# Editing a minibinder against a Plasmodium dehydratase

Let us begin with a methionine, the very first residue of the target chain, which sits in a loop and forms part of the surface we are examining. Our target is 4a-hydroxytetrahydrobiopterin dehydratase from Plasmodium, and our design is an 89-residue minibinder.

Here is the target sequence: MIIFDKNKINTLIPLWNYKIKENCYNYIERKIIFPSFSQAWKFMNEISEHNEKINHHCKYINDYNKVKIKIYTHTLKDITEKDIKLANIIDDTLKNYDHEIKKEKTINK

And here is the starting design: DNDNAEVADFIFYYLSRLEKMAANKKERKQVRKVAKKLRKIVKKGLVKKRVKKAKKLLKKLEKIVGKQGDKDIEIKLKSLLVLIDILAQ

That methionine is M1. The site combines the target's opening stretch, from M1 to P14, with helical residues from E81 to K95. Every structure and outcome we discuss is a computer prediction, and none is measured.

Each trial makes one edit to the best design so far, which we call the incumbent. Edits are always in the binder. Our first incumbent is the starting design, which cannot be placed on the target with confidence.

## Trial 1. F10I

We start in the binder's first helix with F10I, which is predicted to outperform the incumbent. The complex now takes a definite shape, with binder I10 resting against target E81 and I84. We have no reliable earlier contacts for comparison, but a compact, branched hydrocarbon plausibly fits this helical surface better than an aromatic ring. We carry the edit forward.

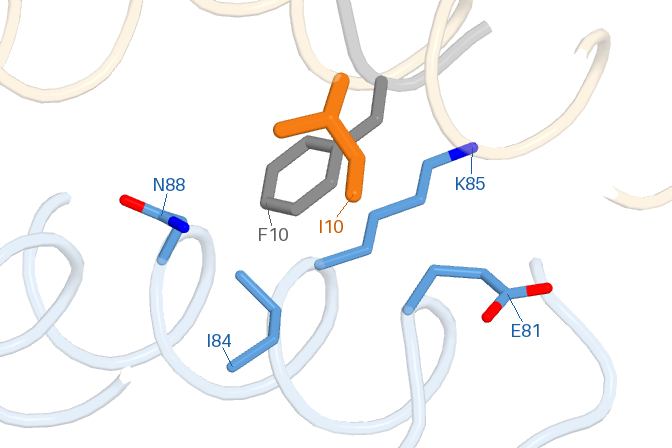
F10I beside target E81, I84, K85 and N88, with the old side chain gray, the new one orange and target residues blue. Only one of the repeated predictions is pictured each time, with dashes for its possible hydrogen bonds; the description keeps to bonds found in a majority of the models.

## Trial 2. D3W

On this prediction, D3W, near the start of the same helix, would make binding far weaker. The binder's aspartate lies against target M1 and I2 and hydrogen bonds to the M1 backbone, although it also sits near the negative charge of target E81. With tryptophan, no dependable arrangement emerges. Perhaps the large ring cannot be accommodated where the short polar group sits. We keep D3.

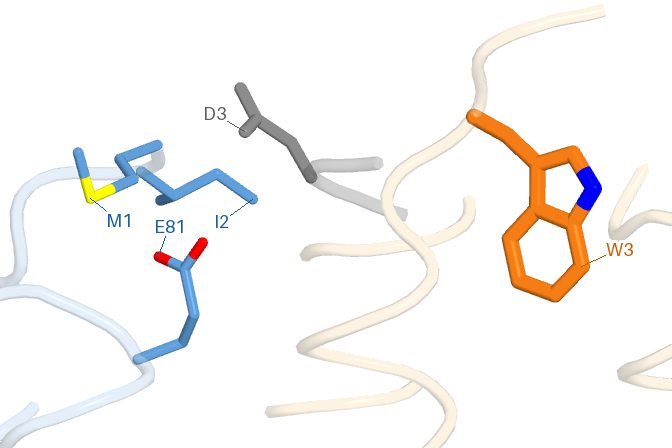
D3W laid onto the earlier design's pose, with target M1, I2 and E81.

## Trial 3. Y14H

With Y14H, further along the first helix, the modelled interaction with the target is favoured. Tyrosine both touches and hydrogen bonds to target N88, whereas histidine keeps the contact without the bond. Meanwhile, S79 in the binder's fourth helix gains a hydrogen bond to the backbone of target L12. The smaller ring may let the two helices settle more comfortably. H14 joins the incumbent.

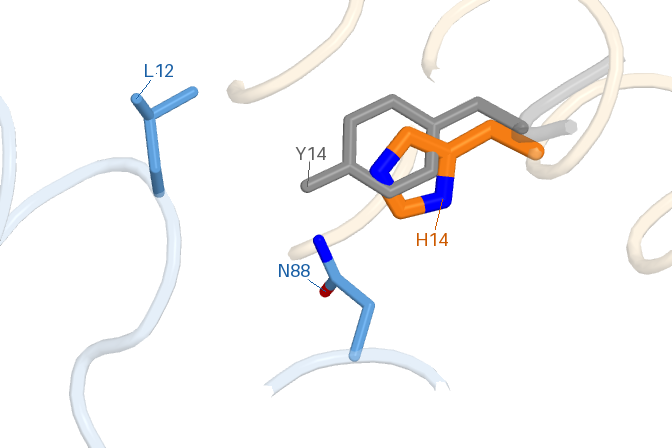
Y14H with target L12 and N88.

## Trial 4. D3R

Introduced into this binder, D3R is a roughly neutral change for predicted binding. Arginine still lies against target M1 and I2 and removes the like-charge pairing with target E81, and binder D9 gains a salt bridge to target K85. However, the hydrogen bond to the M1 backbone disappears. The gains and the loss may simply cancel, and the incumbent stays as it is.

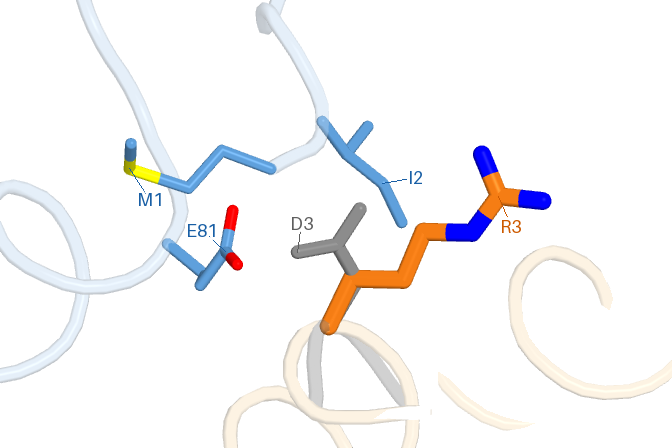
D3R with target M1, I2 and E81.

## Trial 5. D3S

Introducing D3S is expected to raise binding to the target. Serine preserves the aspartate's contacts with target M1 and I2, including the backbone hydrogen bond. It also hydrogen bonds to target E81, where previously two negative charges stood close together. Unlike arginine, then, a small neutral hydroxyl seems to relieve the repulsion without giving up the bond to M1. We adopt S3.

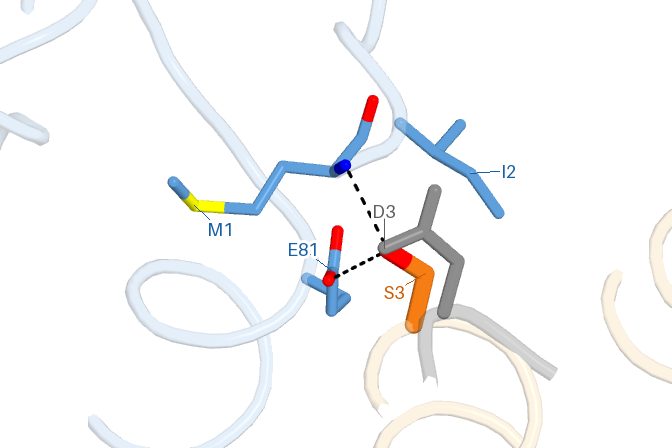
D3S with target M1, I2 and E81.

## Trial 6. Y13V

Carrying Y13V in its first helix, the binder is predicted to bind better than the incumbent. Yet tyrosine lies against target N88, I89 and D92 and hydrogen bonds to D92, while valine only grazes D92.

Look at what shifts elsewhere. Binder S79 trades its backbone hydrogen bond for packing against target L12, binder V82 meets target T11, and binder I10 leaves target E81. The local losses do not explain the improvement, though removing bulk may help seat the fourth helix. V13 is carried forward.

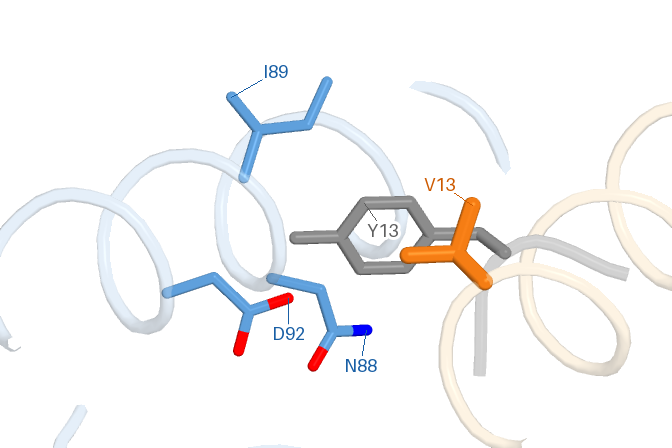
Y13V with target N88, I89 and D92.

## Trial 7. S79I

We move to the fourth helix for S79I, which is computed to underperform the incumbent by a wide margin. Serine sits directly against target L12, and with isoleucine the binder can no longer be placed reliably. A hydrophobic group might seem a natural partner for leucine, but there is probably too little room for this branched side chain. S79 stays.

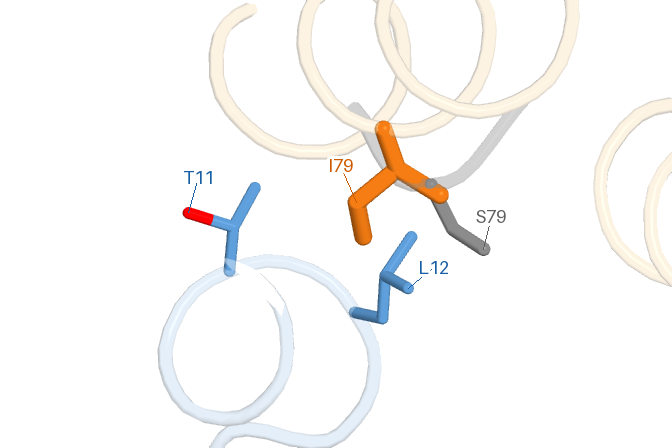
S79I with target T11 and L12.

## Trial 8. R17V

Back in the first helix, R17V would make binding weaker, according to the prediction. Arginine lies against target D92 and forms a salt bridge with it, whereas valine scarcely reaches it. Binder S79 regains its hydrogen bond to the backbone of target L12, but that apparently cannot replace the charge pair. We retain R17.

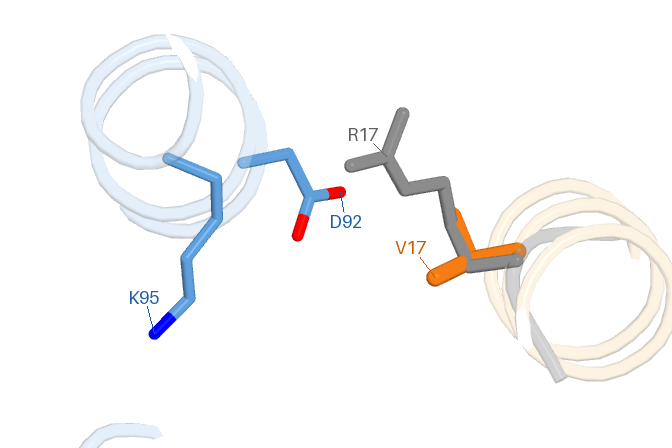
R17V with target D92 and K95.

## Trial 9. I10F

With I10F, which restores the starting residue, the computed interaction is strongly disfavoured. Isoleucine now contacts target I84 and K85, and phenylalanine touches both of those as well as target E81.

Elsewhere, binder S79 and I86 gain contacts with target T11 and I2, but the first helix suffers. Binder D9 loses the salt bridge that it makes with target K85 in the incumbent, binder H14 leaves target N88, and binder R17 loses its packing against target D92 and approaches the positive target K95. The ring seems to disturb the seating of the whole helix. We keep I10.

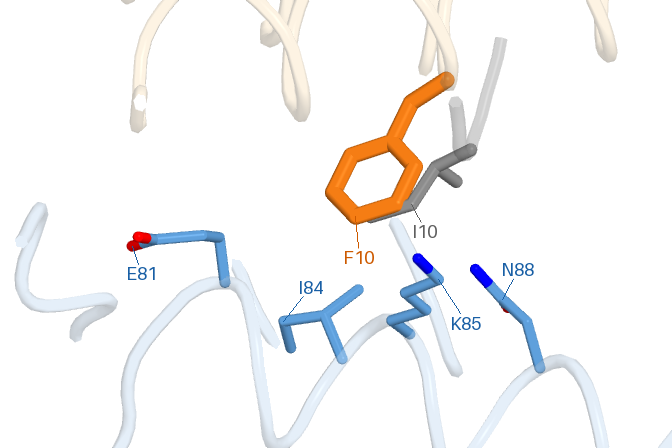
I10F with target E81, I84, K85 and N88.

## Trial 10. I10T

At the same position, I10T is a large setback for predicted binding. In place of isoleucine's contacts with target I84 and K85, we get no trustworthy complex. Threonine branches as isoleucine does, but it is shorter and carries a hydroxyl. Branching alone therefore seems insufficient, and the position probably needs enough hydrocarbon to cover I84. The incumbent is unchanged.

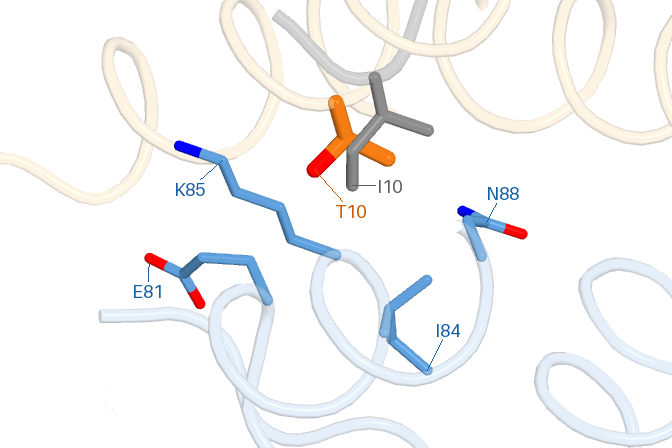
I10T with target E81, I84, K85 and N88.

## Trial 11. R17M

Introducing R17M is expected to lower binding sharply. Methionine is long enough to keep touching target D92, but it cannot form arginine's salt bridge. In the fourth helix, binder D72 pairs with target K95, binder K76 comes near that same positive charge, and binder S79 bonds to the backbone of target L12.

Taken with the valine result, this suggests that charge matters at position 17, although the contacts do not clearly explain why methionine fares worse. R17 stays.

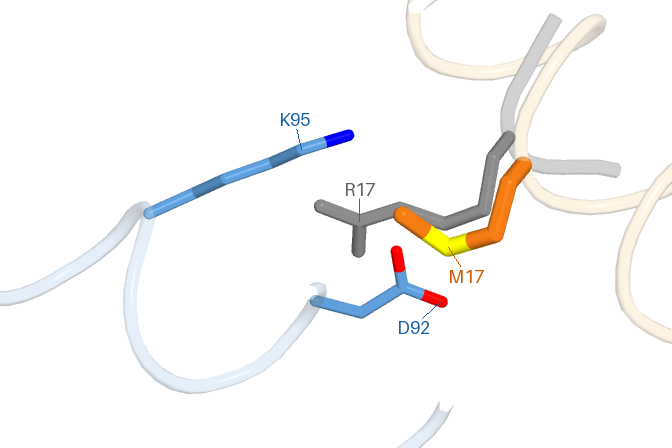
R17M with target D92 and K95.

## Trial 12. H14Y

Carrying H14Y, a return to the starting residue, the binder is modelled to bind worse than the incumbent. Histidine touches only target N88, while tyrosine touches target L12 too and hydrogen bonds to both N88 and the L12 backbone.

Those extra contacts do not account for a decline. Among several shifts elsewhere, binder R17 stops packing against target D92 and binder D72 leaves target K95, so the larger ring may gain its contacts at the expense of other residues. We keep H14.

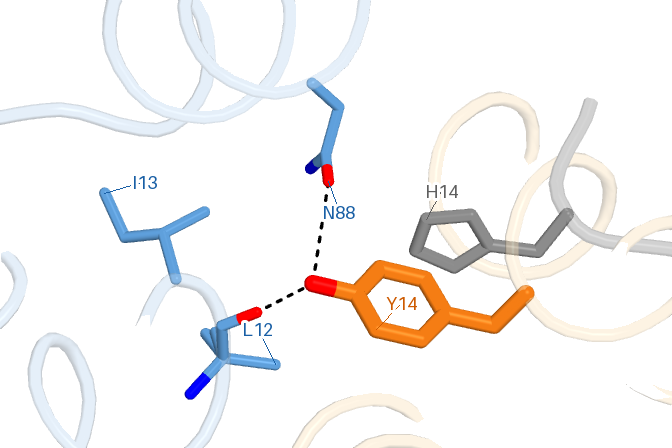
H14Y with target L12, I13 and N88.

## Trial 13. K76E

The charge reversal K76E, in the fourth helix, is predicted to fall far short of the incumbent. Lysine forms a salt bridge with target D92, whereas glutamate finds no lasting partner. The first helix shifts too: binder H14 leaves target N88, and binder R17 gains hydrogen bonds to N88 while losing its packing against D92. The likely cause is that we have replaced an attraction to D92 with a charge that it repels. K76 remains.

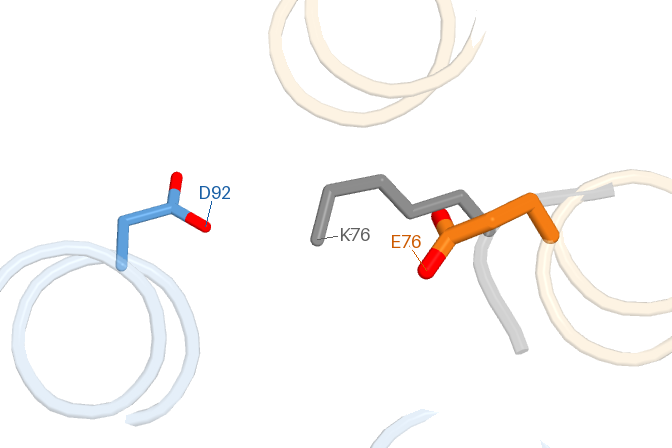
K76E with target D92.

## Trial 14. L83M

On this prediction, L83M, further along the fourth helix, would weaken binding. Leucine rests against target L12, and methionine keeps that contact while extending to target F4. However, binder S79 loses its packing against L12, and binder V82 parts from target T11. The longer, more flexible side chain may loosen the fit of the preceding helical turn. We stay with L83.

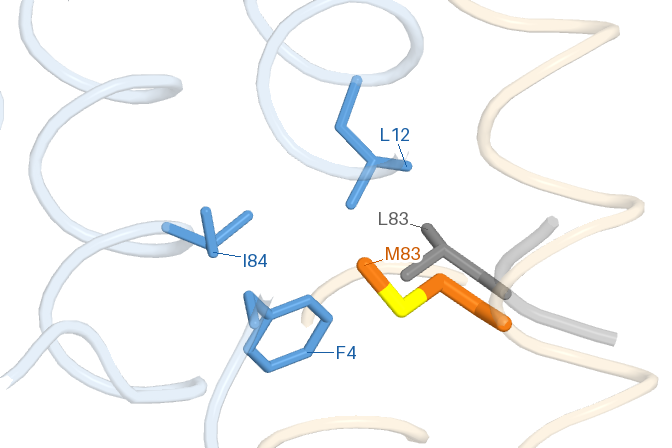
L83M with target F4, L12 and I84.

## Trial 15. K76R

With K76R, the modelled interaction is essentially unaffected. Arginine preserves lysine's salt bridge to target D92. It also comes near the positive target K95, while binder D72 gains a salt bridge to that lysine and several other contacts come and go. Set beside the glutamate result, this suggests that positive charge matters more here than the exact side chain. With no clear gain, we keep K76.

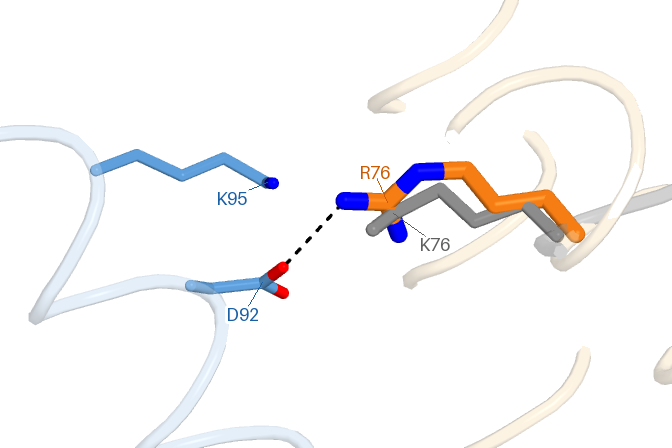
K76R with target D92 and K95.

## Trial 16. I10W

Introduced into the first helix, I10W is a severe setback for computed binding. Isoleucine fits against target I84 and K85, but tryptophan leaves the binder without a convincing placement. This agrees with the phenylalanine result and suggests that aromatic rings are too bulky for this spot. I10 stays.

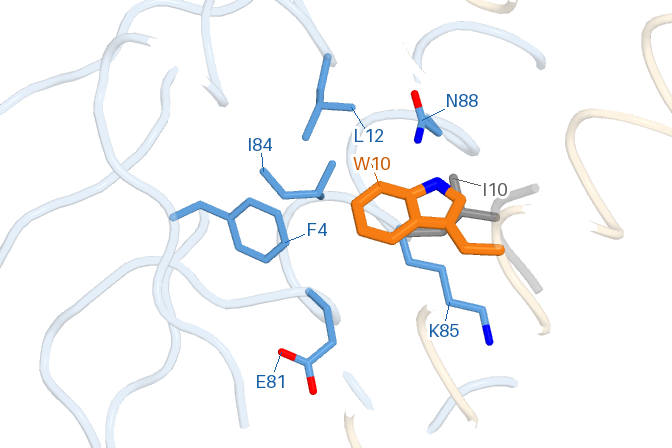
I10W with target F4, L12, E81, I84, K85 and N88.

## Trial 17. S3D

Restoring aspartate with S3D is expected to lower binding. Both residues touch target I2 and hydrogen bond to the backbone of target M1, and aspartate adds packing against M1 and target E81. But serine's hydrogen bond to E81 gives way to two neighbouring negative charges, which probably outweighs the added contact. We retain S3.

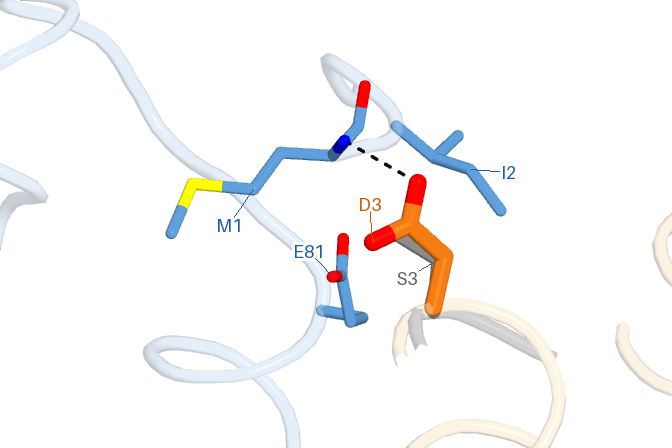
S3D with target M1, I2 and E81.

## Trial 18. S79Y

Carrying S79Y in its fourth helix, the binder is predicted to bind far worse than the incumbent. Serine nestles against target L12, whereas tyrosine yields no reliable arrangement of the two proteins. Tyrosine keeps a hydroxyl and still fares as isoleucine does, so excess size is the likeliest shared explanation. We keep S79.

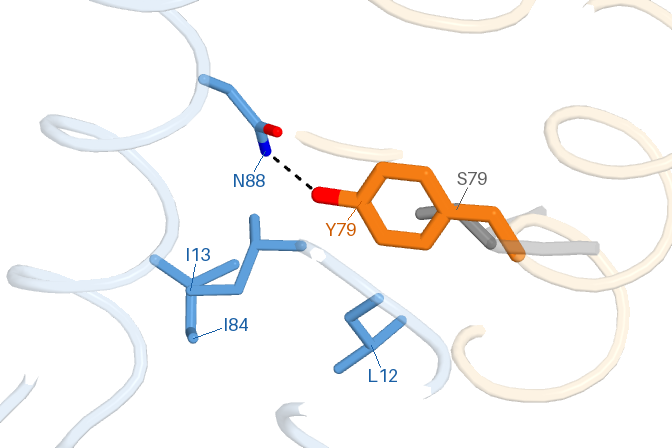
S79Y with target L12, I13, I84 and N88.

## The resulting design

The best design overall carries D3S, F10I, Y13V and Y14H, all in the first helix. Its predicted binding is far better than that of the starting design, and its interface is modelled with confidence.

Here is its sequence: DNSNAEVADIIFVHLSRLEKMAANKKERKQVRKVAKKLRKIVKKGLVKKRVKKAKKLLKKLEKIVGKQGDKDIEIKLKSLLVLIDILAQ

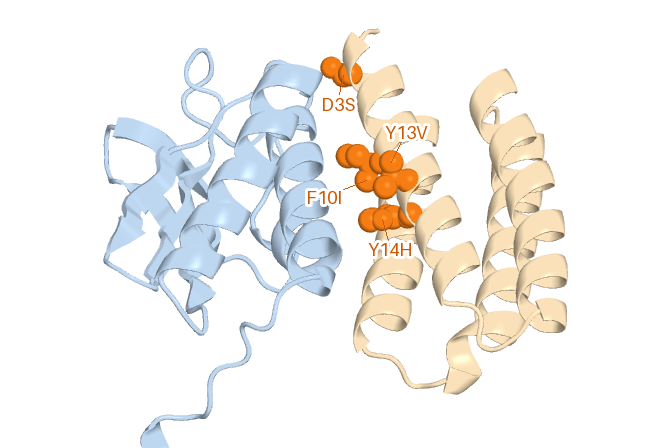
The whole final complex, with the target pale blue, the binder pale orange and the side chains that differ from the start as orange spheres.

## What this target wants from a binder

Along the binder's first helix, the predictions favour a small, neutral hydrogen bonding residue at position 3, where serine engages both the backbone of target M1 and the side chain of target E81. At position 10 they favour a medium-sized aliphatic residue, isoleucine, against target I84 and K85. Valine at 13 and histidine at 14 are preferred to tyrosine, even though tyrosine makes more direct contacts.

They also favour positive charge from both helices around target D92, with arginine at binder position 17 and either lysine or arginine at 76. Binder E6 and D9 form salt bridges with target K85, although no trial edits either one.

Along the fourth helix, the preferred partners for target L12 are a small serine at 79 and leucine at 83. Binder I75, V82 and I86 extend the packing across the target's opening stretch, but their individual contributions are untested.

The predictions argue against tryptophan or a negative charge at binder position 3, aromatic rings or threonine at 10, uncharged replacements at 17, an acid at 76, bulk at 79 and methionine at 83. Above all, they favour side chains that appear to let both helices sit well together, even when a larger residue would touch more of the target.